Designing a minibinder against the DUF2521 family protein from Ammoniphilus

A methionine is an unusual thing to find amid so much charge. On this target, a DUF2521 family protein from Ammoniphilus, one sits on a helical surface with a tyrosine and a leucine to one side and a run of acids and a lysine to the other. A binder here has to deal with grease and charge at once.

The binder is a 94-residue minibinder, and the residues discussed lie on its first two helices. Changes were tried in turn, each on the best design so far, called the baseline. Nothing here was tested at the bench: the structures and the effects on binding are all model predictions.

Target sequence: MEDNIVSFEKLAVDRHEALQKKALYGIDSQELNKYYEAVVKDTIEHFSFLQKYLAEEFLGDTVIDCFTMGIKASKLRLDGKSVEDIEYVYSHDLQESLAQLSQRHQLYQFLRELDVYSLSMMAEDLGGKWFRKGILYGEKQRKMRLM

Starting binder sequence: MSAERIRLFLGLVQEFIKFLEKKRDSDSEAVATFMKRFAAFIAGYLENNGDSERAEFLRSVDFSDLDAREEVIEALEEVYDDYAELLEEAEEEE

Computed backbone of the complex, before any changes:
Amino acid sequence: MEDNIVSFEKLAVDRHEALQKKALYGIDSQELNKYYEAVVKDTIEHFSFLQKYLAEEFLGDTVIDCFTMGIKASKLRLDGKSVEDIEYVYSHDLQESLAQLSQRHQLYQFLRELDVYSLSMMAEDLGGKWFRKGILYGEKQRKMRLM
Amino acid sequence: MSAERIRLFLGLVQEFIKFLEKKRDSDSEAVATFMKRFAAFIAGYLENNGDSERAEFLRSVDFSDLDAREEVIEALEEVYDDYAELLEEAEEEE
């Protein structure tokens, strides 16, 4: 049984499971956790308990939004566009989505400016990666329907 | 460049050095691509400040090459020292 004083690692795992349940079934929780352990965990190590929770919520929403946008963009694969071409076409939309998420999460109210930049760099990296994964997942789903 | 912006930049350079040191031996592709993004951010700041040579160096690095990461740490330490002197000057002038 868990309460408000559980470890940060437990909250991160619970957060990831919730994101997976809210996201399309195509998001691989093991890949997402690998990214968290490789990049996010050490970068936000100095954040307070509340700041870590808010950062993880923001990054989770980033993954969901970018993966979903990738699925929508995958129709261009059926038109013969390369993944790289699609990434170029959507580069502005991706940046706009991340800016709106940052504003919605009010990051500057809870984080130092330096930490907002660090978190934003993680969001851009994470968002680009999961946008690409969304394209590939959406293409696979669309091709399966055509079969 | 204002003293406030130089302080922010120095903080970002320090964070990148710390990340490079903590992940010195990591063979993770995710780590390498994040390092490339961080380096590009620092390079943009350097370019805007007229430091095109070090900006070009940072943009050219292959972070999957572990020896190249050490070269970046050394370059960033020099960047830090140079901009720390600029910060002292900016804090005295207004």

The methionine is the target's M121. Near it are the target's Y117, L114 and E113 on one side and E124, D125 and K129 on the other, while Y35, A38, V39 and D42 come from another stretch of the chain. For the starting binder, the model gave no placement firm enough to say which residues touched.

The first trial was F38L, on the binder's second helix. It swapped an aromatic ring for a smaller, branched greasy side chain. What F38 touched could not be read reliably. After F38L, the affinity for the target was predicted to be lower. The variant had no dependable placement either, so the contacts offer no explanation. The baseline stayed as it was.

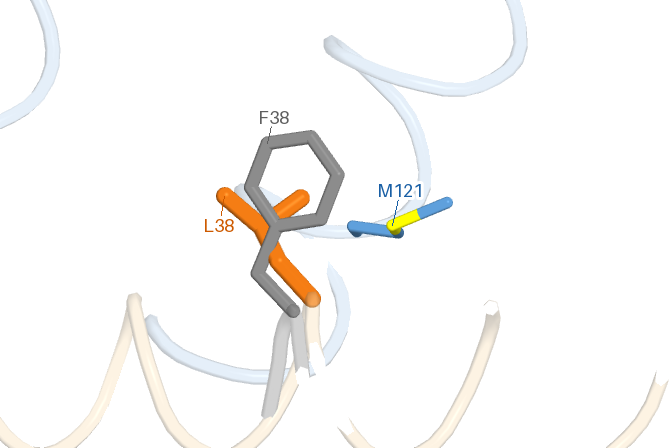
Close-up of F38L, with the old side chain in gray, the new one in orange and the target's M121 in blue. The close-ups each come from a single predicted structure, whose polar contacts are dashed; the description keeps to bonds found in a majority of the models.

Next, a change was made to the binder's second helix: T33W. Threonine is small and can hydrogen bond; tryptophan is far bulkier. The contacts of T33 were also unclear at this stage. The predicted outcome for binding was a decline, and the change was dropped. No reliable contacts emerged for W33; its bulk may have been hard to accommodate.

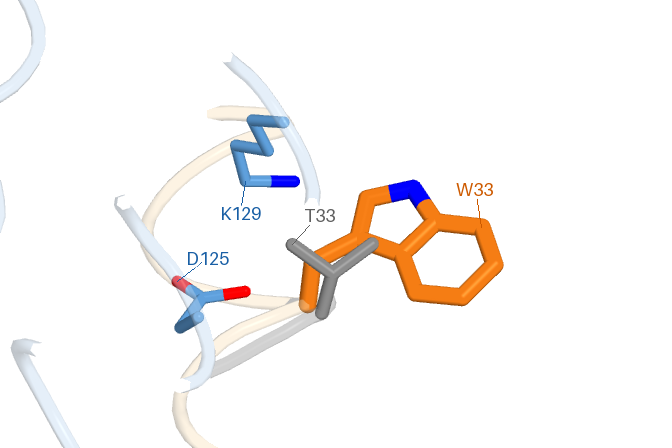
Close-up of T33W with the target's D125 and K129.

The third trial returned to binder position 38 with F38Y, which keeps the ring and adds a hydroxyl. The predicted effect of F38Y on binding was positive, and it became the new baseline. The model now placed the binder clearly enough to read contacts, with Y38 lying against the target's M121. Since the hydroxyl is all that was added, its polarity probably accounts for the gain.

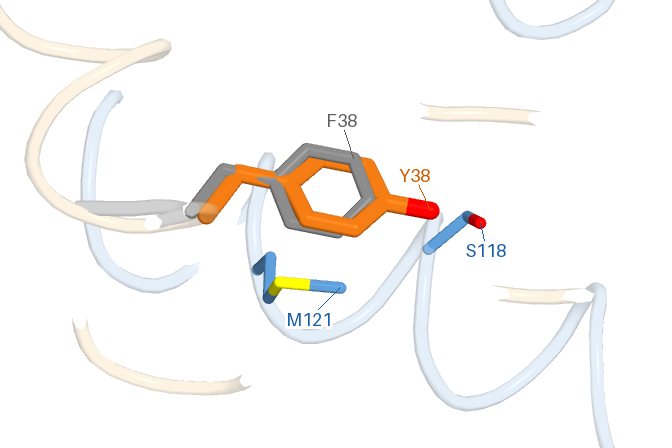
Close-up of F38Y with the target's S118 and M121.

E4R reversed a charge on the binder's first helix, where E4 had made no lasting contact with the target. Following E4R, predicted binding to the target was essentially unaltered, so the baseline was kept. R4 did form a salt bridge with the target's E113, but the binder's R37 lost its packing against M121. One may have offset the other.

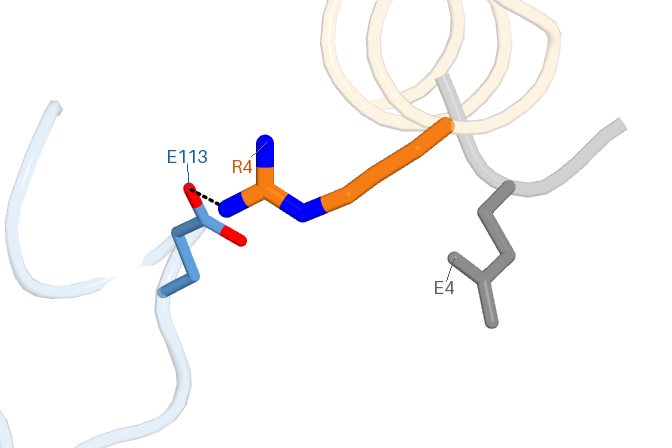
Close-up of E4R with the target's E113.

Three changes came together in the next trial: F19I, T33I and Y38L. In the baseline, the binder's F19 packed on the target's V39, T33 hydrogen bonded to K129, and Y38 covered M121. After the three changes, the affinity for the target was predicted to be much lower, and none was kept. The variant's contacts could not be resolved. Isoleucine cannot make the hydrogen bond that threonine's side chain made, but the trial cannot say which change did the harm.

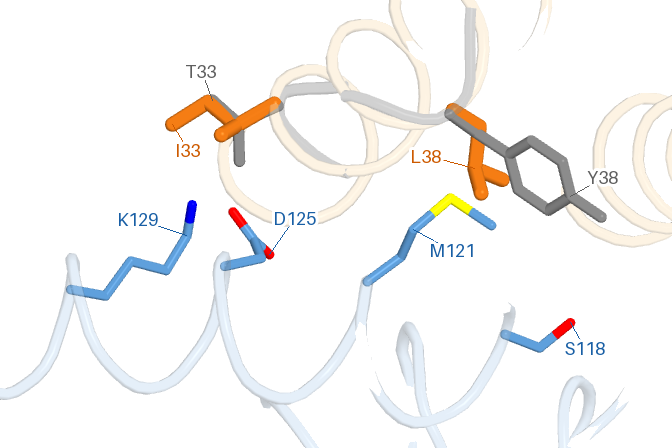
Close-up of Y38L and T33I, laid onto the earlier design's pose, with the target's S118, M121, D125 and K129.

A single change was then made to the binder's second helix: F41I. F41 had packed against the target's Y117 and M121. The predicted outcome for binding was a decline, and F41 stayed. I41 showed no dependable contacts. Isoleucine has no aromatic ring and is smaller, so it probably covered that pair less well.

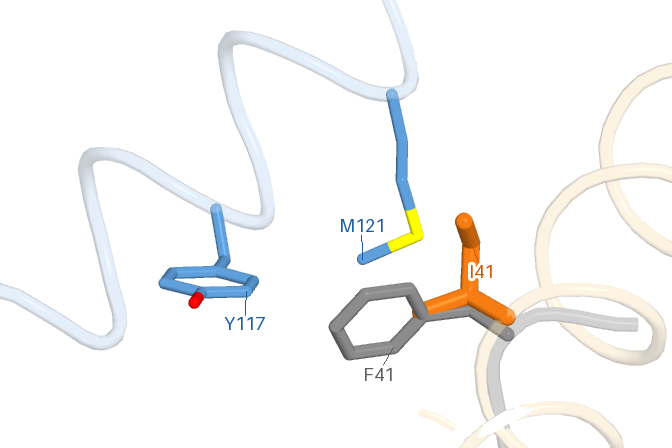
Close-up of F41I with the target's Y117 and M121.

Another triple followed: R5K, L8A and R37Y. On the binder's first helix, R5 made a salt bridge with the target's E113, and L8 packed on E113, L114 and Y117. On the second, R37 lay against M121, E124 and D125 and paired its charge with E124. The predicted effect of the three changes on binding was strongly negative, so the baseline did not move. No contacts could be read afterwards. Alanine offers far less greasy surface than leucine, which may have contributed, but the three effects cannot be separated here.

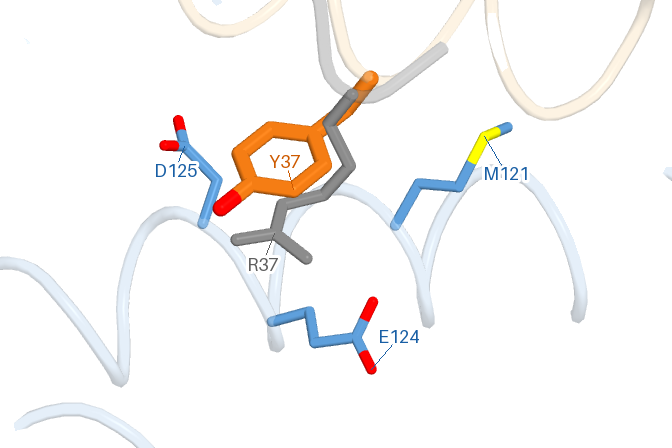
Close-up of R37Y with the target's M121, E124 and D125.

L8R tested binder position 8 alone, putting a long, charged side chain where leucine had packed on the target's E113, L114 and Y117. Following L8R, predicted binding to the target was greatly reduced, and leucine was retained. R8 had no settled contacts. Even with an acid nearby, a charged group is probably a poor replacement for a greasy one against L114 and Y117.

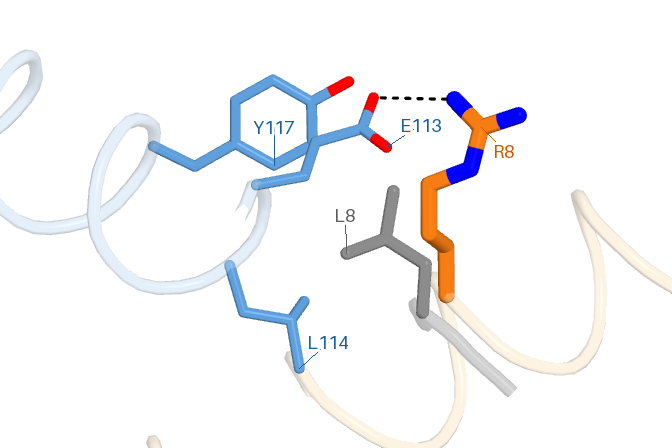
Close-up of L8R with the target's E113, L114 and Y117.

K23H changed a lysine near the end of the binder's first helix. K23 had formed a salt bridge with the target's D42, packed against it, and hydrogen bonded to the backbone of A38. After K23H, the affinity for the target was predicted to be much lower, and K23 was kept. H23 held no dependable contacts. Histidine is shorter and mostly uncharged at neutral pH, so it is likely a weaker partner for an aspartate.

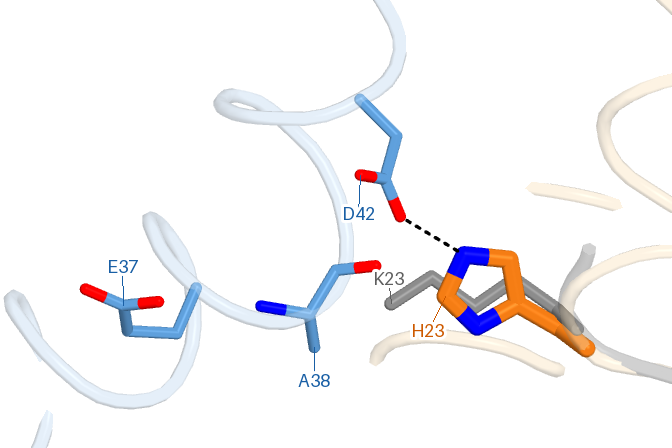
Close-up of K23H with the target's E37, A38 and D42.

Binder position 8 came up again with a different change: L8F. This kept the greasy character but added a ring, against the same three target residues, E113, L114 and Y117. The predicted outcome for binding was a decline, and L8 remained. F8 could not be placed dependably. The larger side chain may not have fitted where leucine did.

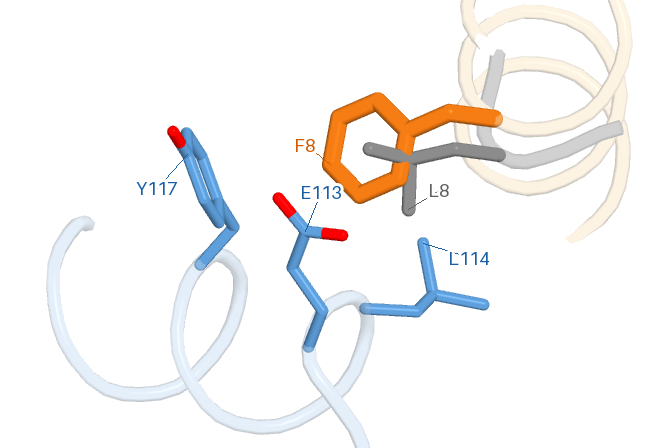
Close-up of L8F with the target's E113, L114 and Y117.

V31I, on the binder's second helix, added just one carbon to a valine that packed on the target's A38. The predicted effect of V31I on binding was strongly negative, and valine stayed. I31 showed no reliable contacts. So small an addition doing so much suggests tight space beside A38, though the contacts cannot confirm it.

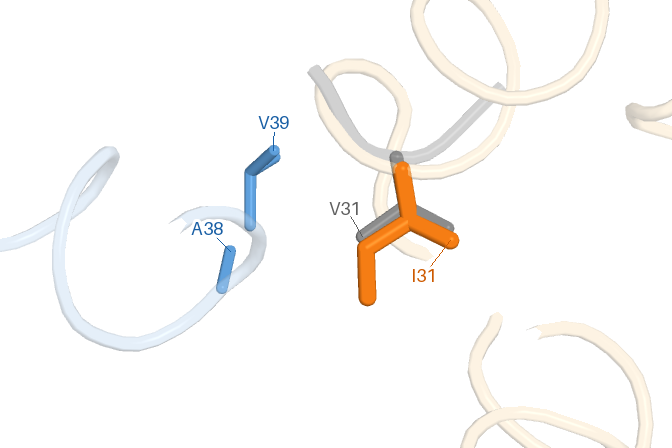
Close-up of V31I with the target's A38 and V39.

E15Q replaced an acid on the binder's first helix with its neutral amide counterpart. E15 had made only marginal contact with the target's H46 and L114. Following E15Q, predicted binding to the target was greatly enhanced, and Q15 joined the baseline. It packed on L114 and hydrogen bonded to S118. Losing a negative charge beside a greasy leucine is the likely benefit.

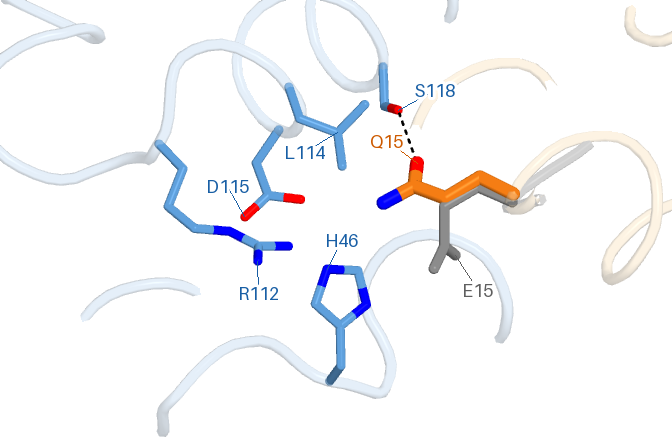
Close-up of E15Q with the target's H46, R112, L114, D115 and S118.

The next trial combined A30D, A40R and F41Y, all on the binder's second helix. A30 had packed on the target's Y35, A40 had no lasting contact, and F41 covered Y117 and M121. After these changes, the affinity for the target was predicted to be higher, and all three were carried forward. D30 kept its packing on Y35 and gained a salt bridge with K129; R40 still had no steady partner, and Y41 packed as F41 had. The new charge pair is a plausible contributor, but the trial does not isolate it.

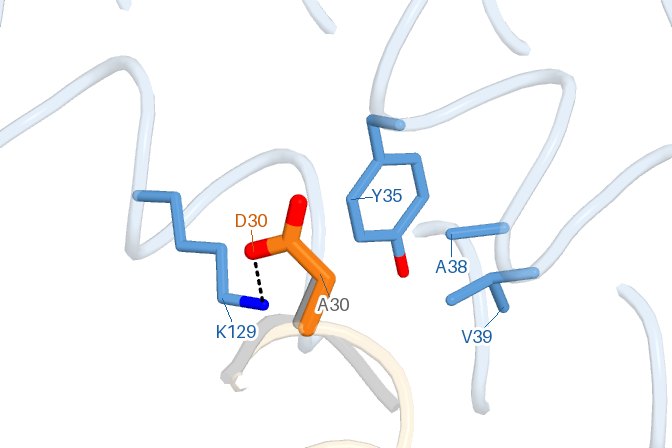
Close-up of A30D with the target's Y35, A38, V39 and K129.

A change was then made at binder position 37: R37V. R37 had packed on the target's M121, E124 and D125 and formed salt bridges with both acids. The predicted outcome for binding was an improvement, and V37 entered the baseline. It packed on the same three residues without the salt bridges. Elsewhere, the binder's K22 paired with D42, and T33 hydrogen bonded to D125 and packed on K129, while F19 lost V39 and K23 lost a hydrogen bond to the backbone of E37. A compact greasy side chain may suit M121 better, though the contacts do not settle why losing two charge pairs paid off.

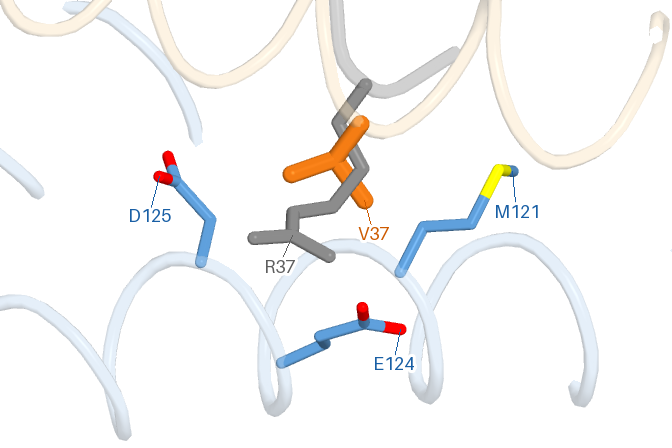
Close-up of R37V with the target's M121, E124 and D125.

V37A then trimmed that valine, which was packing on the target's M121, E124 and D125. The predicted effect of V37A on binding was strongly negative, so V37 stayed. A37 had only slight contact with D125. Also gone were the backbone hydrogen bond from the binder's F34 to D125, R40's salt bridge with E124 and Y41's hydrogen bond to E124. Alanine is probably too small to fill the space.

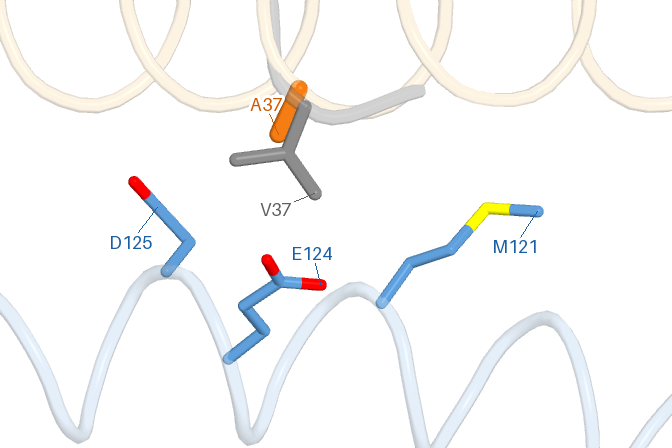
Close-up of V37A with the target's M121, E124 and D125.

Y38Q traded the binder's tyrosine, which packed on the target's M121, for an uncharged polar chain without a ring. Following Y38Q, predicted binding to the target was about the same, and Y38 was kept. Q38 still packed on M121, which may be why little changed.

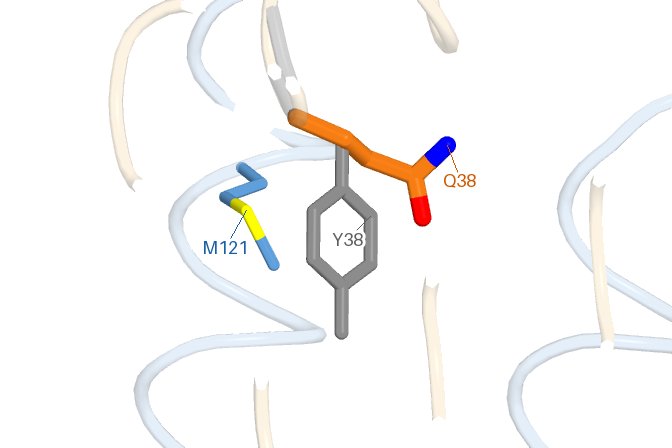
Close-up of Y38Q with the target's M121.

The overall best is the baseline as it then stood, carrying F38Y, E15Q, A30D, A40R, F41Y and R37V. It is predicted to bind far better than the starting design, and the model places it with confidence.

Final binder sequence: MSAERIRLFLGLVQQFIKFLEKKRDSDSEDVATFMKVYARYIAGYLENNGDSERAEFLRSVDFSDLDAREEVIEALEEVYDDYAELLEEAEEEE

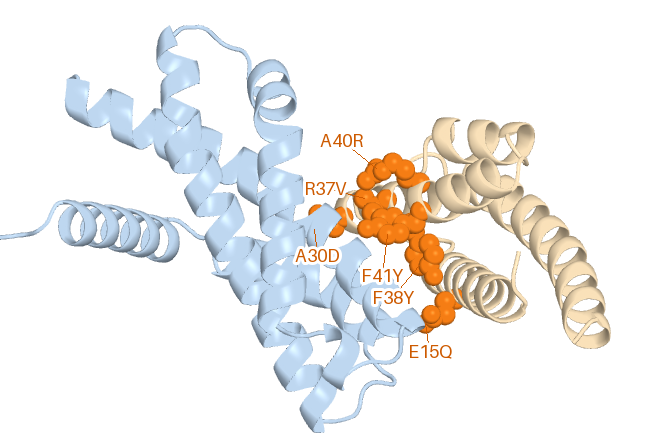
The whole final complex, with the target in pale blue, the binder in pale orange and the side chains that differ from the start as orange spheres.

What does this target want from a binder? Along the first helix, the predictions favor leucine at position 8, against E113, L114 and Y117; arginine and phenylalanine both fared worse. Position 15 favors neutral glutamine over glutamate beside L114. Position 23 favors lysine, which pairs with D42, over histidine.

On the second helix, position 31 favors valine against A38, with no extra bulk. Position 37 favors valine against M121, E124 and D125: alanine looks too small, and arginine's salt bridges were not needed. At position 38, tyrosine and glutamine were about equal over M121, while phenylalanine ranked below tyrosine, so a polar group that still packs seems to matter more than a ring. Position 41 favors an aromatic over isoleucine against Y117 and M121; whether tyrosine beats phenylalanine was never isolated. Threonine at position 33, near D125 and K129, is favored over tryptophan, and the aspartate at position 30 that pairs with K129 is promising but untested alone.

Overall, the predictions favor compact greasy side chains over the target's greasy patches, lysine facing D42, and caution about added bulk or a charge placed against L114.